The target is an antitoxin SocA-like Panacea domain-containing protein from Bacteroidota.

Target sequence: MTFKFKNMGKSKVNQISDWILGKFNSDAGDTISPLKLQKLLYYCQAWHYTIFDKPIFDERIEAWAHGPVVPSQFKRFQYLGKNDSIFSNRIVDTEKVIFEKETEELLNEVIDIYGQHTAYYLEQLTHKERPWKETRGNLEPYERSDKEIPLKLMKEYYSSINK

Starting minibinder sequence: PNLESVMAMVEEALDLNKQGDYARALRILDQAGRDIDEMSRDPRIPSADVTHARASYRIGKHKVESDEDAANAQ

Folding the sequences together gives this model.
């Protein structure tokens, strides 16, 4: 029998963001912007919760005008323009995330599927999907909002069974 | 094929997976994969639908393969 122990500290989303950033090779021109990082964080959380009924981080994802956002990671990278490249010298190596095997395999699939697209494409994709749209409700596209996108709504939409 | 038909195939595969019929689940998913390839080449299919279908398919296939591996290790 194997007991699993997972650190649930506040830096978890920082570690996951850094793990995502490590998937992009700037030497090959495969860069990632703050806007793109936010969309990948969203899809990682949404699919992980959909499949495993468990989030990978505890922080809110909010329905901003430019799509789903994790506010702590917005603040972390706000010194950059939203379309600027994040370079690996911004990654802290002292606390690497350790995923369960099944989690890491799922997240690798998510990054492979969604990570090939531009930040703009991903933003427009989230704008067309129920979780962001329903959380926005009657707001105009340009209006600011900090409403949380519920995990249950993500699961309802991304489930193959749409119950 | 379209997003709705692919999602229905993935749903059926996941139902078969719950029953332990991994072989039929994977055969249905193989067809879903071919349908997604056809969708990706069809200019009438929105790219958002292809992205959603591909994500559902790959994630569903990974789950079936993982469950099959776990069952074989028993």
């Amino acid at each position: 029998m194997t007991f699993k122990f997972k650190n649930m500290g506040k830096s978890k989303v920082n570690q996951i963001s850094d793990w995502i950033l490590g998937k992009f090779n700037s030497d090959a021109g495969d860069t990632i912007s703050p806007l793109k990082l936010q969309k990948l964080l969203y899809y990682c959380q949404a699919w992980h919760y959909t499949i495993f009924d468990k989030p990978i981080f505890d922080e809110r994802i909010e329905a901003w005008a430019h799509g789903p956002v994790v506010p702590s990671q917005f603040k972390r990278f706000q010194y950059l323009g939203k379309n600027d490249s994040i370079f690996s010298n911004r990654i802290v190596d002292t606390e690497k995330v350790i995923f369960e095997k099944e989690t890491e395999e799922l997240l690798n699939e998510v990054i492979d599927i969604y990570g090939q697209h531009t930040a703009y494409y991903l933003e427009q994709l989230t704008h067309k999907e129920r979780p962001w749209k329903e959380t926005r409700g009657n707001l105009e596209p340009y209006e600011r909002s900090d409403k949380e996108i519920p995990l249950k709504l993500m699961k309802e939409y991304y489930s193959s069974i749409n119950k | 094929p379209n997003l709705e038909s692919v999602m229905a195939m993935v749903e059926e595969a996941l139902d078969l997976n719950k029953q332990g019929d991994y072989a039929r689940a994977l055969r249905i998913l193989d067809q879903a994969g071919r349908d997604i390839d056809e969708m990706s080449r069809d200019p009438r299919i929105p790219s958002a639908d292809v992205t959603h279908a591909r994500a559902s398919y790959r994630i569903g296939k990974h789950k079936v393969e993982s469950d099959e591996d776990a069952a074989n290790a028993q």

The structures and binding effects reported here, however plausible, are predictions and have not been measured.

Round 1 introduces D69R in binder helix 3, where Asp69 has no steady contact with the target. The variant's predicted affinity increases greatly, and it becomes the template, the design on which further substitutions are made. Arg69 forms a salt bridge with target Glu105. The gain likely comes from replacing a negative charge with a long, positive side chain that can reach an acidic target helix.

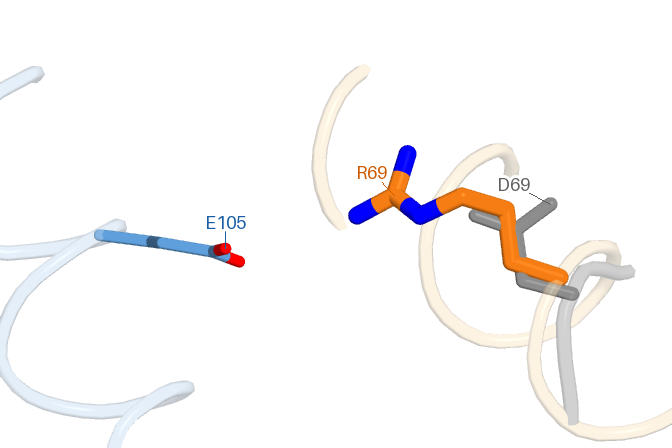
D69R beside target Glu105, with the old side chain in gray, the new one in orange and the target residue in blue. Only one of the repeated predictions is pictured each time, with dashes for its possible hydrogen bonds; the description keeps to bonds found in a majority of the models.

Round 2 tests A8L/R69L. Ala8, in binder helix 1, has no stable partner on the target, while Arg69 pairs with target Glu105. The modelled grip is looser than before, and the template stands. Neither leucine engages the target. Loss of the salt bridge is the simplest explanation, although an effect of Leu8 cannot be excluded.

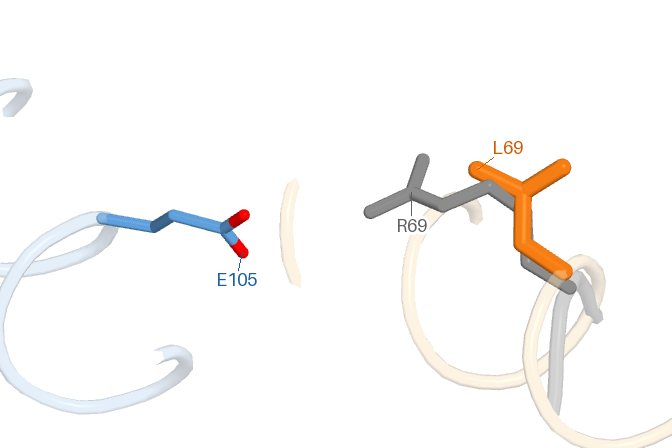
R69L, shown with target Glu105.

Round 3 makes the helix 1 substitution M7V, replacing a methionine that rests against target Ser160. The predicted effect on binding is neutral, and Met7 is retained. Val7 lies against the same loop serine, which suggests that this contact does not need the length of methionine.

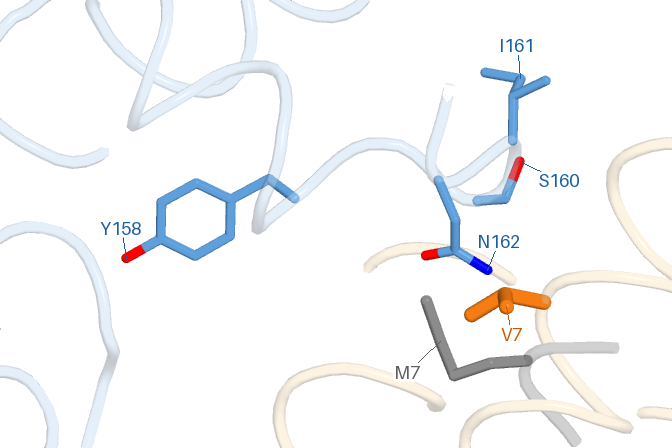
M7V, shown with target Tyr158, Ser160, Ile161 and Asn162.

Round 4 combines A55S/H62R in helix 3. Ala55 sits among target Trp47, Ile113 and Tyr114, and His62 lies against target Glu109. The binder is predicted to hold on more loosely than the template does, so the pair is dropped. Ser55 keeps the same neighbors and adds a hydrogen bond to target Tyr114, while Arg62 contacts target Glu105 and forms a salt bridge with Glu109. Burying a hydroxyl in a hydrophobic site may cost more than these bonds return, but the substitutions are not tested separately.

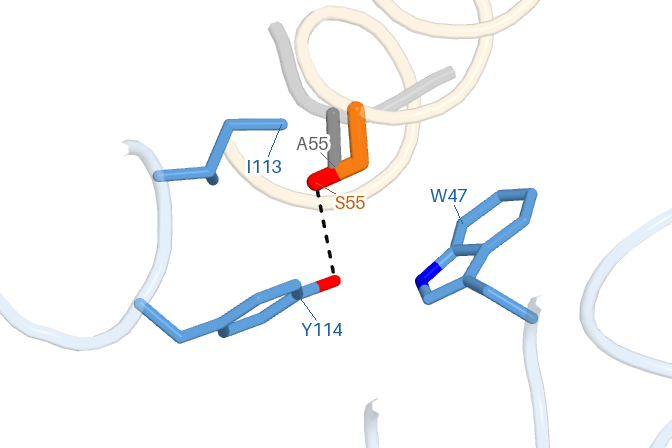
A55S among target Trp47, Ile113 and Tyr114.

Round 5 examines A8I/S47T. Ala8 makes no lasting target contact, and the backbone of Ser47, in helix 3, hydrogen-bonds to target Tyr121. On this prediction, the pair would make binding weaker, and it is not kept. Ile8 finds no partner, and Thr47 only grazes the tyrosine. Both new residues are β-branched and may sit poorly in their helices, with threonine perhaps displacing the backbone bond.

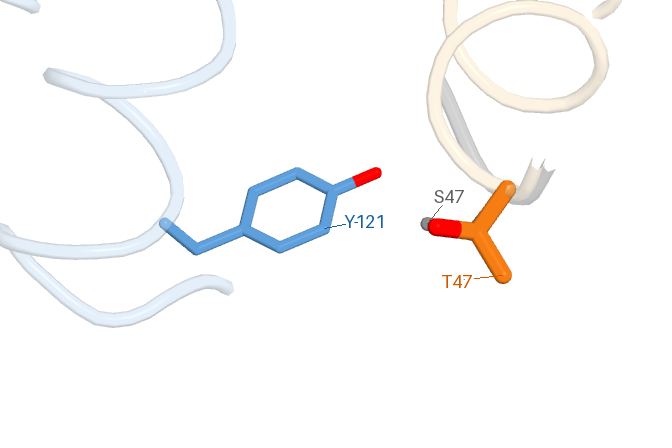
S47T beside target Tyr121.

Round 6 applies E4Q/M7H to helix 1, where Glu4 lightly touches target Asn162 and Met7 contacts target Ser160. The calculation suggests poorer binding, and the template is unchanged. Gln4 has no steady contact, His7 still meets the serine, and binder Ile59 gains contact with target Leu106. These small shifts do not clearly explain the decline.

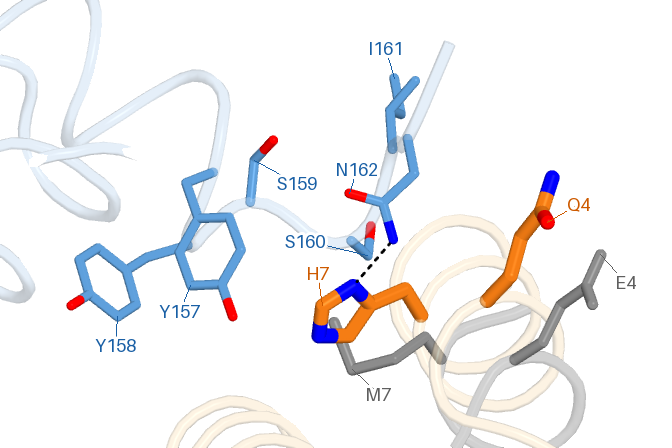
E4Q/M7H, shown with target residues Tyr157 through Asn162.

Round 7 tests H52F/R69N in helix 3. His52 packs against target Tyr157, and Arg69 supplies the salt bridge to target Glu105. Predicted affinity decreases sharply, and the variant is set aside. No reliable bound arrangement emerges, so the new contacts cannot be described. Removing the arginine plausibly contributes, and a rigid phenyl ring may fit poorly at position 52, but their shares are unknown.

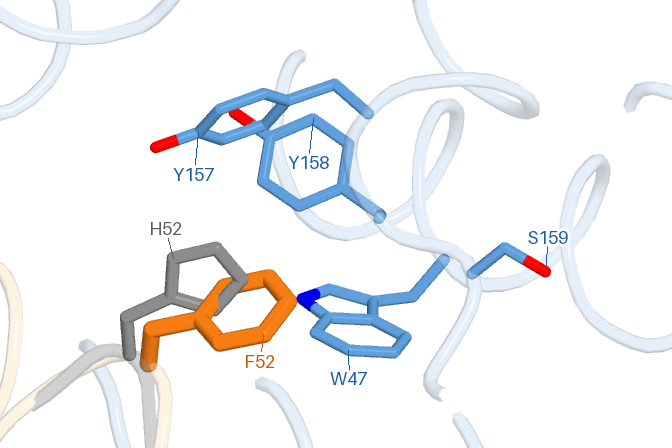
H52F, shown with target Trp47, Tyr157, Tyr158 and Ser159.

Round 8 introduces R58K in helix 3. Arg58 forms salt bridges with target Glu109 and Asp112 and leans on Ile113. The variant's computed grip is looser than before, so arginine stays. Lys58 keeps the contacts with target Asp112 and Ile113 but loses Glu109. Elsewhere, binder Met7 leaves target Ser160 and binder Ile59 meets target Leu106. Since the charge is conserved, the likely difference is that arginine's broad guanidinium group spans both carboxylates better than lysine's amine.

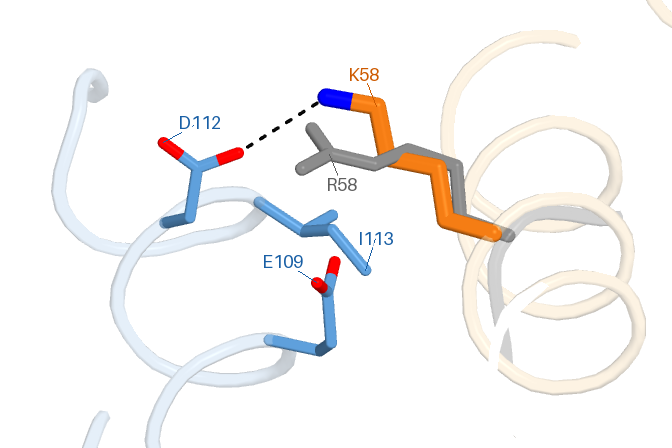
R58K beside target Glu109, Asp112 and Ile113.

Round 9 pairs S56A/H62K in helix 3, where Ser56 brushes target Trp47 and His62 rests on target Glu109. The predicted effect is strongly favorable, and this variant becomes the template. Ala56 packs against the tryptophan, and Lys62 lies along target Glu105 and Glu109, forming a salt bridge with the latter. Binder Met7 and Ile59 gain contacts with target Ser159 and Leu106, respectively, and binder Ser47 adds a hydrogen bond to target Tyr121. A nonpolar, helix-favoring alanine probably suits the aromatic surface, as lysine suits the acidic one, though neither can be credited alone.

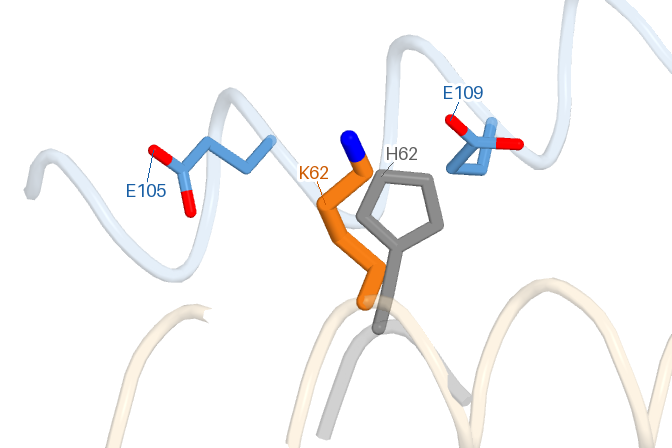
H62K beside target Glu105 and Glu109.

Round 10 makes the helix 3 substitutions H52L/R54L. His52 contacts target Trp47, Tyr157 and Tyr158, with a hydrogen bond to Tyr157, whereas Arg54 has no regular target partner. The binder is expected to hold on more tightly than the template does, and both substitutions are carried forward. Leu52 gives up the hydrogen bond but keeps the aromatic neighbors and reaches target Ile161, while Leu54 only skims target Ile113. Binder Glu4 and the Ser47 backbone gain hydrogen bonds to target Asn162 and Tyr121, respectively, as binder Met7 loosens from target Ser159. Better hydrophobic packing at position 52 is a plausible cause, but Leu54 may also contribute.

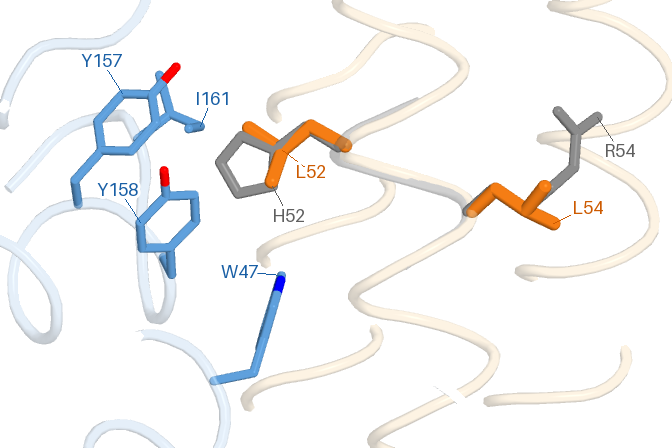
H52L/R54L, shown with target Trp47, Tyr157, Tyr158 and Ile161.

Round 11 examines M7F/S66T. Met7 now only brushes target Tyr158 through Ile161, and Ser66, in helix 3, has marginal contact with target Glu102 and Glu105. On this prediction, binding would be essentially no different, and the template stands. Phe7 settles against that same stretch, and Thr66 contacts target Glu102 and hydrogen-bonds to Glu105. Binder Leu52 loses target Trp47, which may offset the additions.

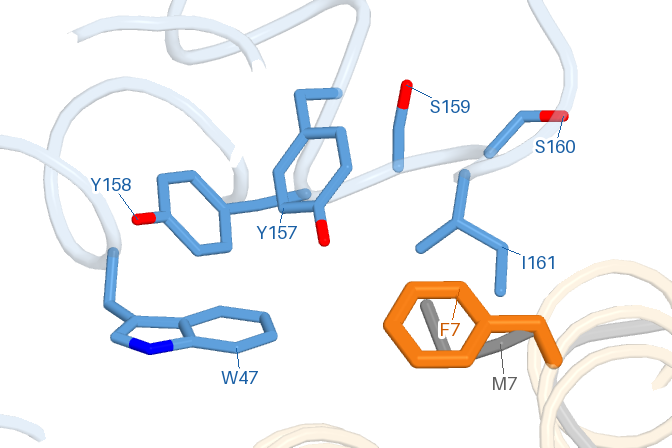
M7F, shown with target Trp47 and Tyr157 through Ile161.

Round 12 applies L3Y/E4D to helix 1. Leu3 lies against target Ile161, and Glu4 both packs against and hydrogen-bonds to target Asn162. The calculation suggests much poorer binding, and the pair is discarded. Tyr3 and Asp4 make only glancing contacts with target Ser160 and Ile161, respectively, and binder Glu11 loses its salt bridge to target Lys163. A bulkier residue next to a shorter one may disturb the fit of helix 1 against the target's terminal loop.

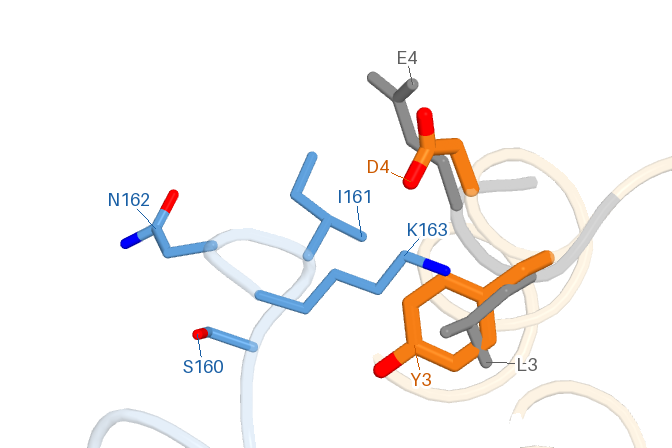
L3Y/E4D, shown with target Ser160, Ile161, Asn162 and Lys163.

Round 13 tests E11A, replacing the helix 1 glutamate that pairs with target Lys163. Predicted affinity is maintained, and the template keeps Glu11. Ala11 scarcely reaches target Ser159 and Ser160. Binder Leu3 and Glu4 lose their loop contacts, while binder Met7 gains one with target Ser160. These polar and peripheral interactions therefore seem replaceable, perhaps because the loop is flexible and exposed to water.

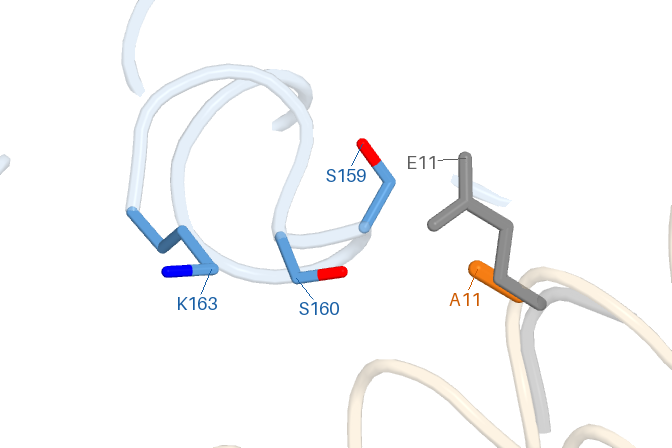
E11A beside target Ser159, Ser160 and Lys163.

Round 14 combines A48G/K62R in helix 3. Ala48 lightly touches target Tyr121, Leu125 and Lys128, and Lys62 contacts target Glu105 and pairs with Glu109. The modelled grip is about as tight as before, and neither substitution is adopted. Gly48 still grazes target Tyr121 and Leu125, and Arg62 reproduces the lysine's contacts. Binder Arg58 adds packing against target Glu109, while binder Glu4 and Glu11 lose their loop partners. Either positive residue appears to serve at position 62, which points indirectly to Ser55 as the liability in round 4.

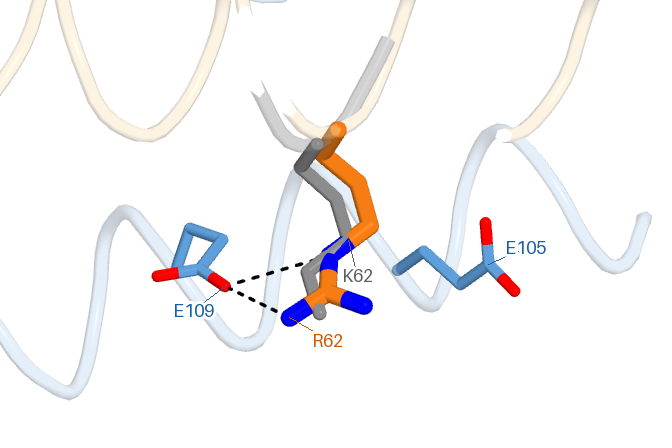
K62R beside target Glu105 and Glu109.

Round 15 introduces L52A at the leucine that sits among target Trp47, Tyr157, Tyr158 and Ile161. The predicted effect is unfavorable, and leucine is retained. Ala52 reaches only the isoleucine, and binder Glu4 loses its hydrogen bond to target Asn162. A methyl group is probably too small to fill this aromatic site.

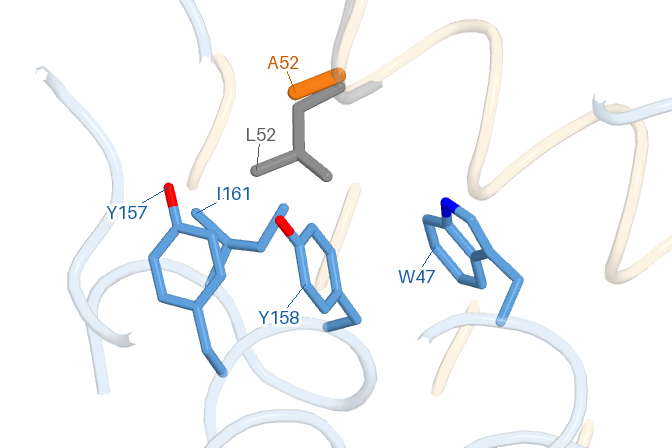
L52A among target Trp47, Tyr157, Tyr158 and Ile161.

Round 16 examines M7Y/S66H. Met7 has faint contacts with target Tyr158 through Ile161, as Ser66 does with target Glu102 and Glu105. The binder is predicted to hold on about as tightly as the template, which stays in place. Tyr7 hydrogen-bonds to the backbone of target Tyr158 and packs against Tyr158, Ser160 and Ile161, and His66 hydrogen-bonds to target Glu102. Binder Glu11 trades target Lys163 for Ser160, and binder Glu4 loses target Asn162. The variant seems to exchange one set of edge contacts for another of similar value.

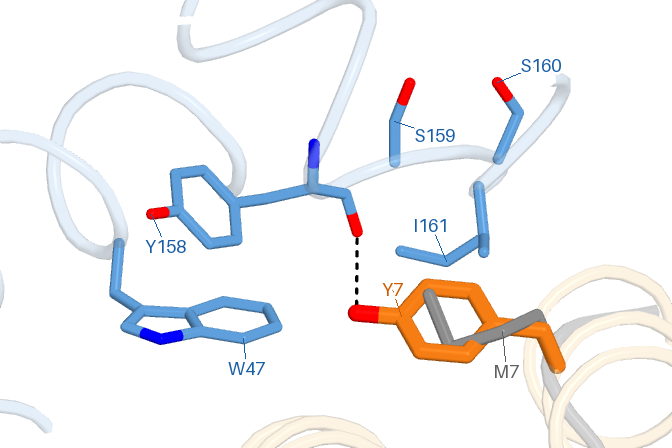
M7Y, shown with target Trp47 and Tyr158 through Ile161.

Round 17 tests R58W/S66N. Arg58 bridges target Glu109 and Asp112 and rests on Ile113, while Ser66 skims target Glu102 and Glu105. On this prediction, the pair would make binding far weaker, and it is not kept. The binder takes a different pose, with Trp58 against target Ile51, Glu105 and Leu106 and hydrogen-bonded to Glu109, and Asn66 without a steady partner. Replacing the bridging charge with a bulky ring likely undermines the original arrangement, consistent with round 8, although S66N is not separately tested.

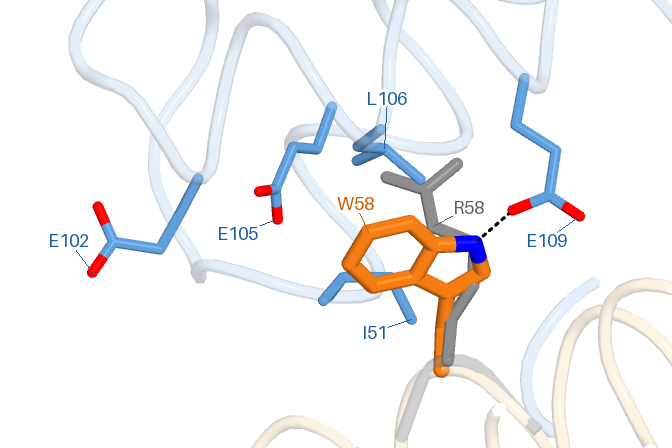
R58W, with the old binder overlaid on the new pose and target Ile51, Glu102, Glu105, Leu106 and Glu109 drawn.

The best design of the series is the round 10 template, H52L/R54L/S56A/H62K/D69R. It is predicted to bind far better than the starting design, and its interface is modelled with confidence.

Final sequence: PNLESVMAMVEEALDLNKQGDYARALRILDQAGRDIDEMSRDPRIPSADVTLALAAYRIGKKKVESDERAANAQ

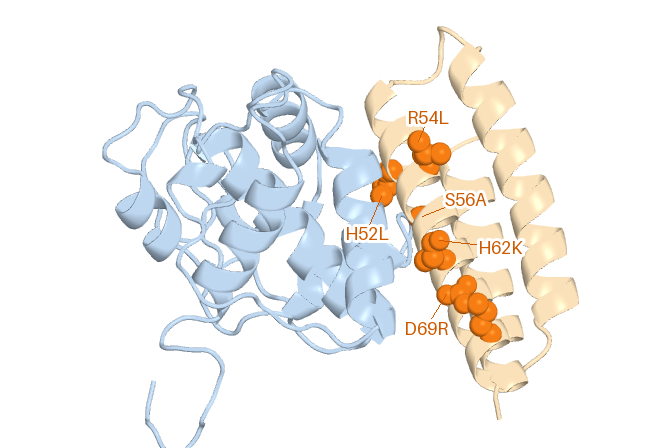
The whole final complex, with the target in pale blue, the binder in pale orange and side chains that differ from the start as orange spheres.

For this target, the predictions favor an interface carried by binder helix 3, with positive side chains facing target Glu105, Glu109 and Asp112. On the binder, that means arginine at positions 58 and 69, and lysine or arginine at 62. Next to these they favor nonpolar residues of matched size: Leu52 among target Trp47, Tyr157, Tyr158 and Ile161, the small Ala55 and Ala56 against target Trp47, and Ile59, which is never varied, against target Trp47, Ile51, Leu106 and Val110. Binder Ser47 and Thr51 add hydrogen bonds to target Tyr121, and binder Lys63 packs against target Ile51 and Phe52.

Binder positions 7, 11, 48 and 66 tolerate some change, but added contacts at 7 and 66 bring no predicted gain. The clearest changes to avoid are replacing Arg58, even with lysine, shrinking Leu52, and giving up Arg69. On the less direct evidence of paired substitutions, the predictions also disfavor serine at 55, phenylalanine at 52, threonine at 47, and the helix 1 combinations E4Q/M7H and L3Y/E4D.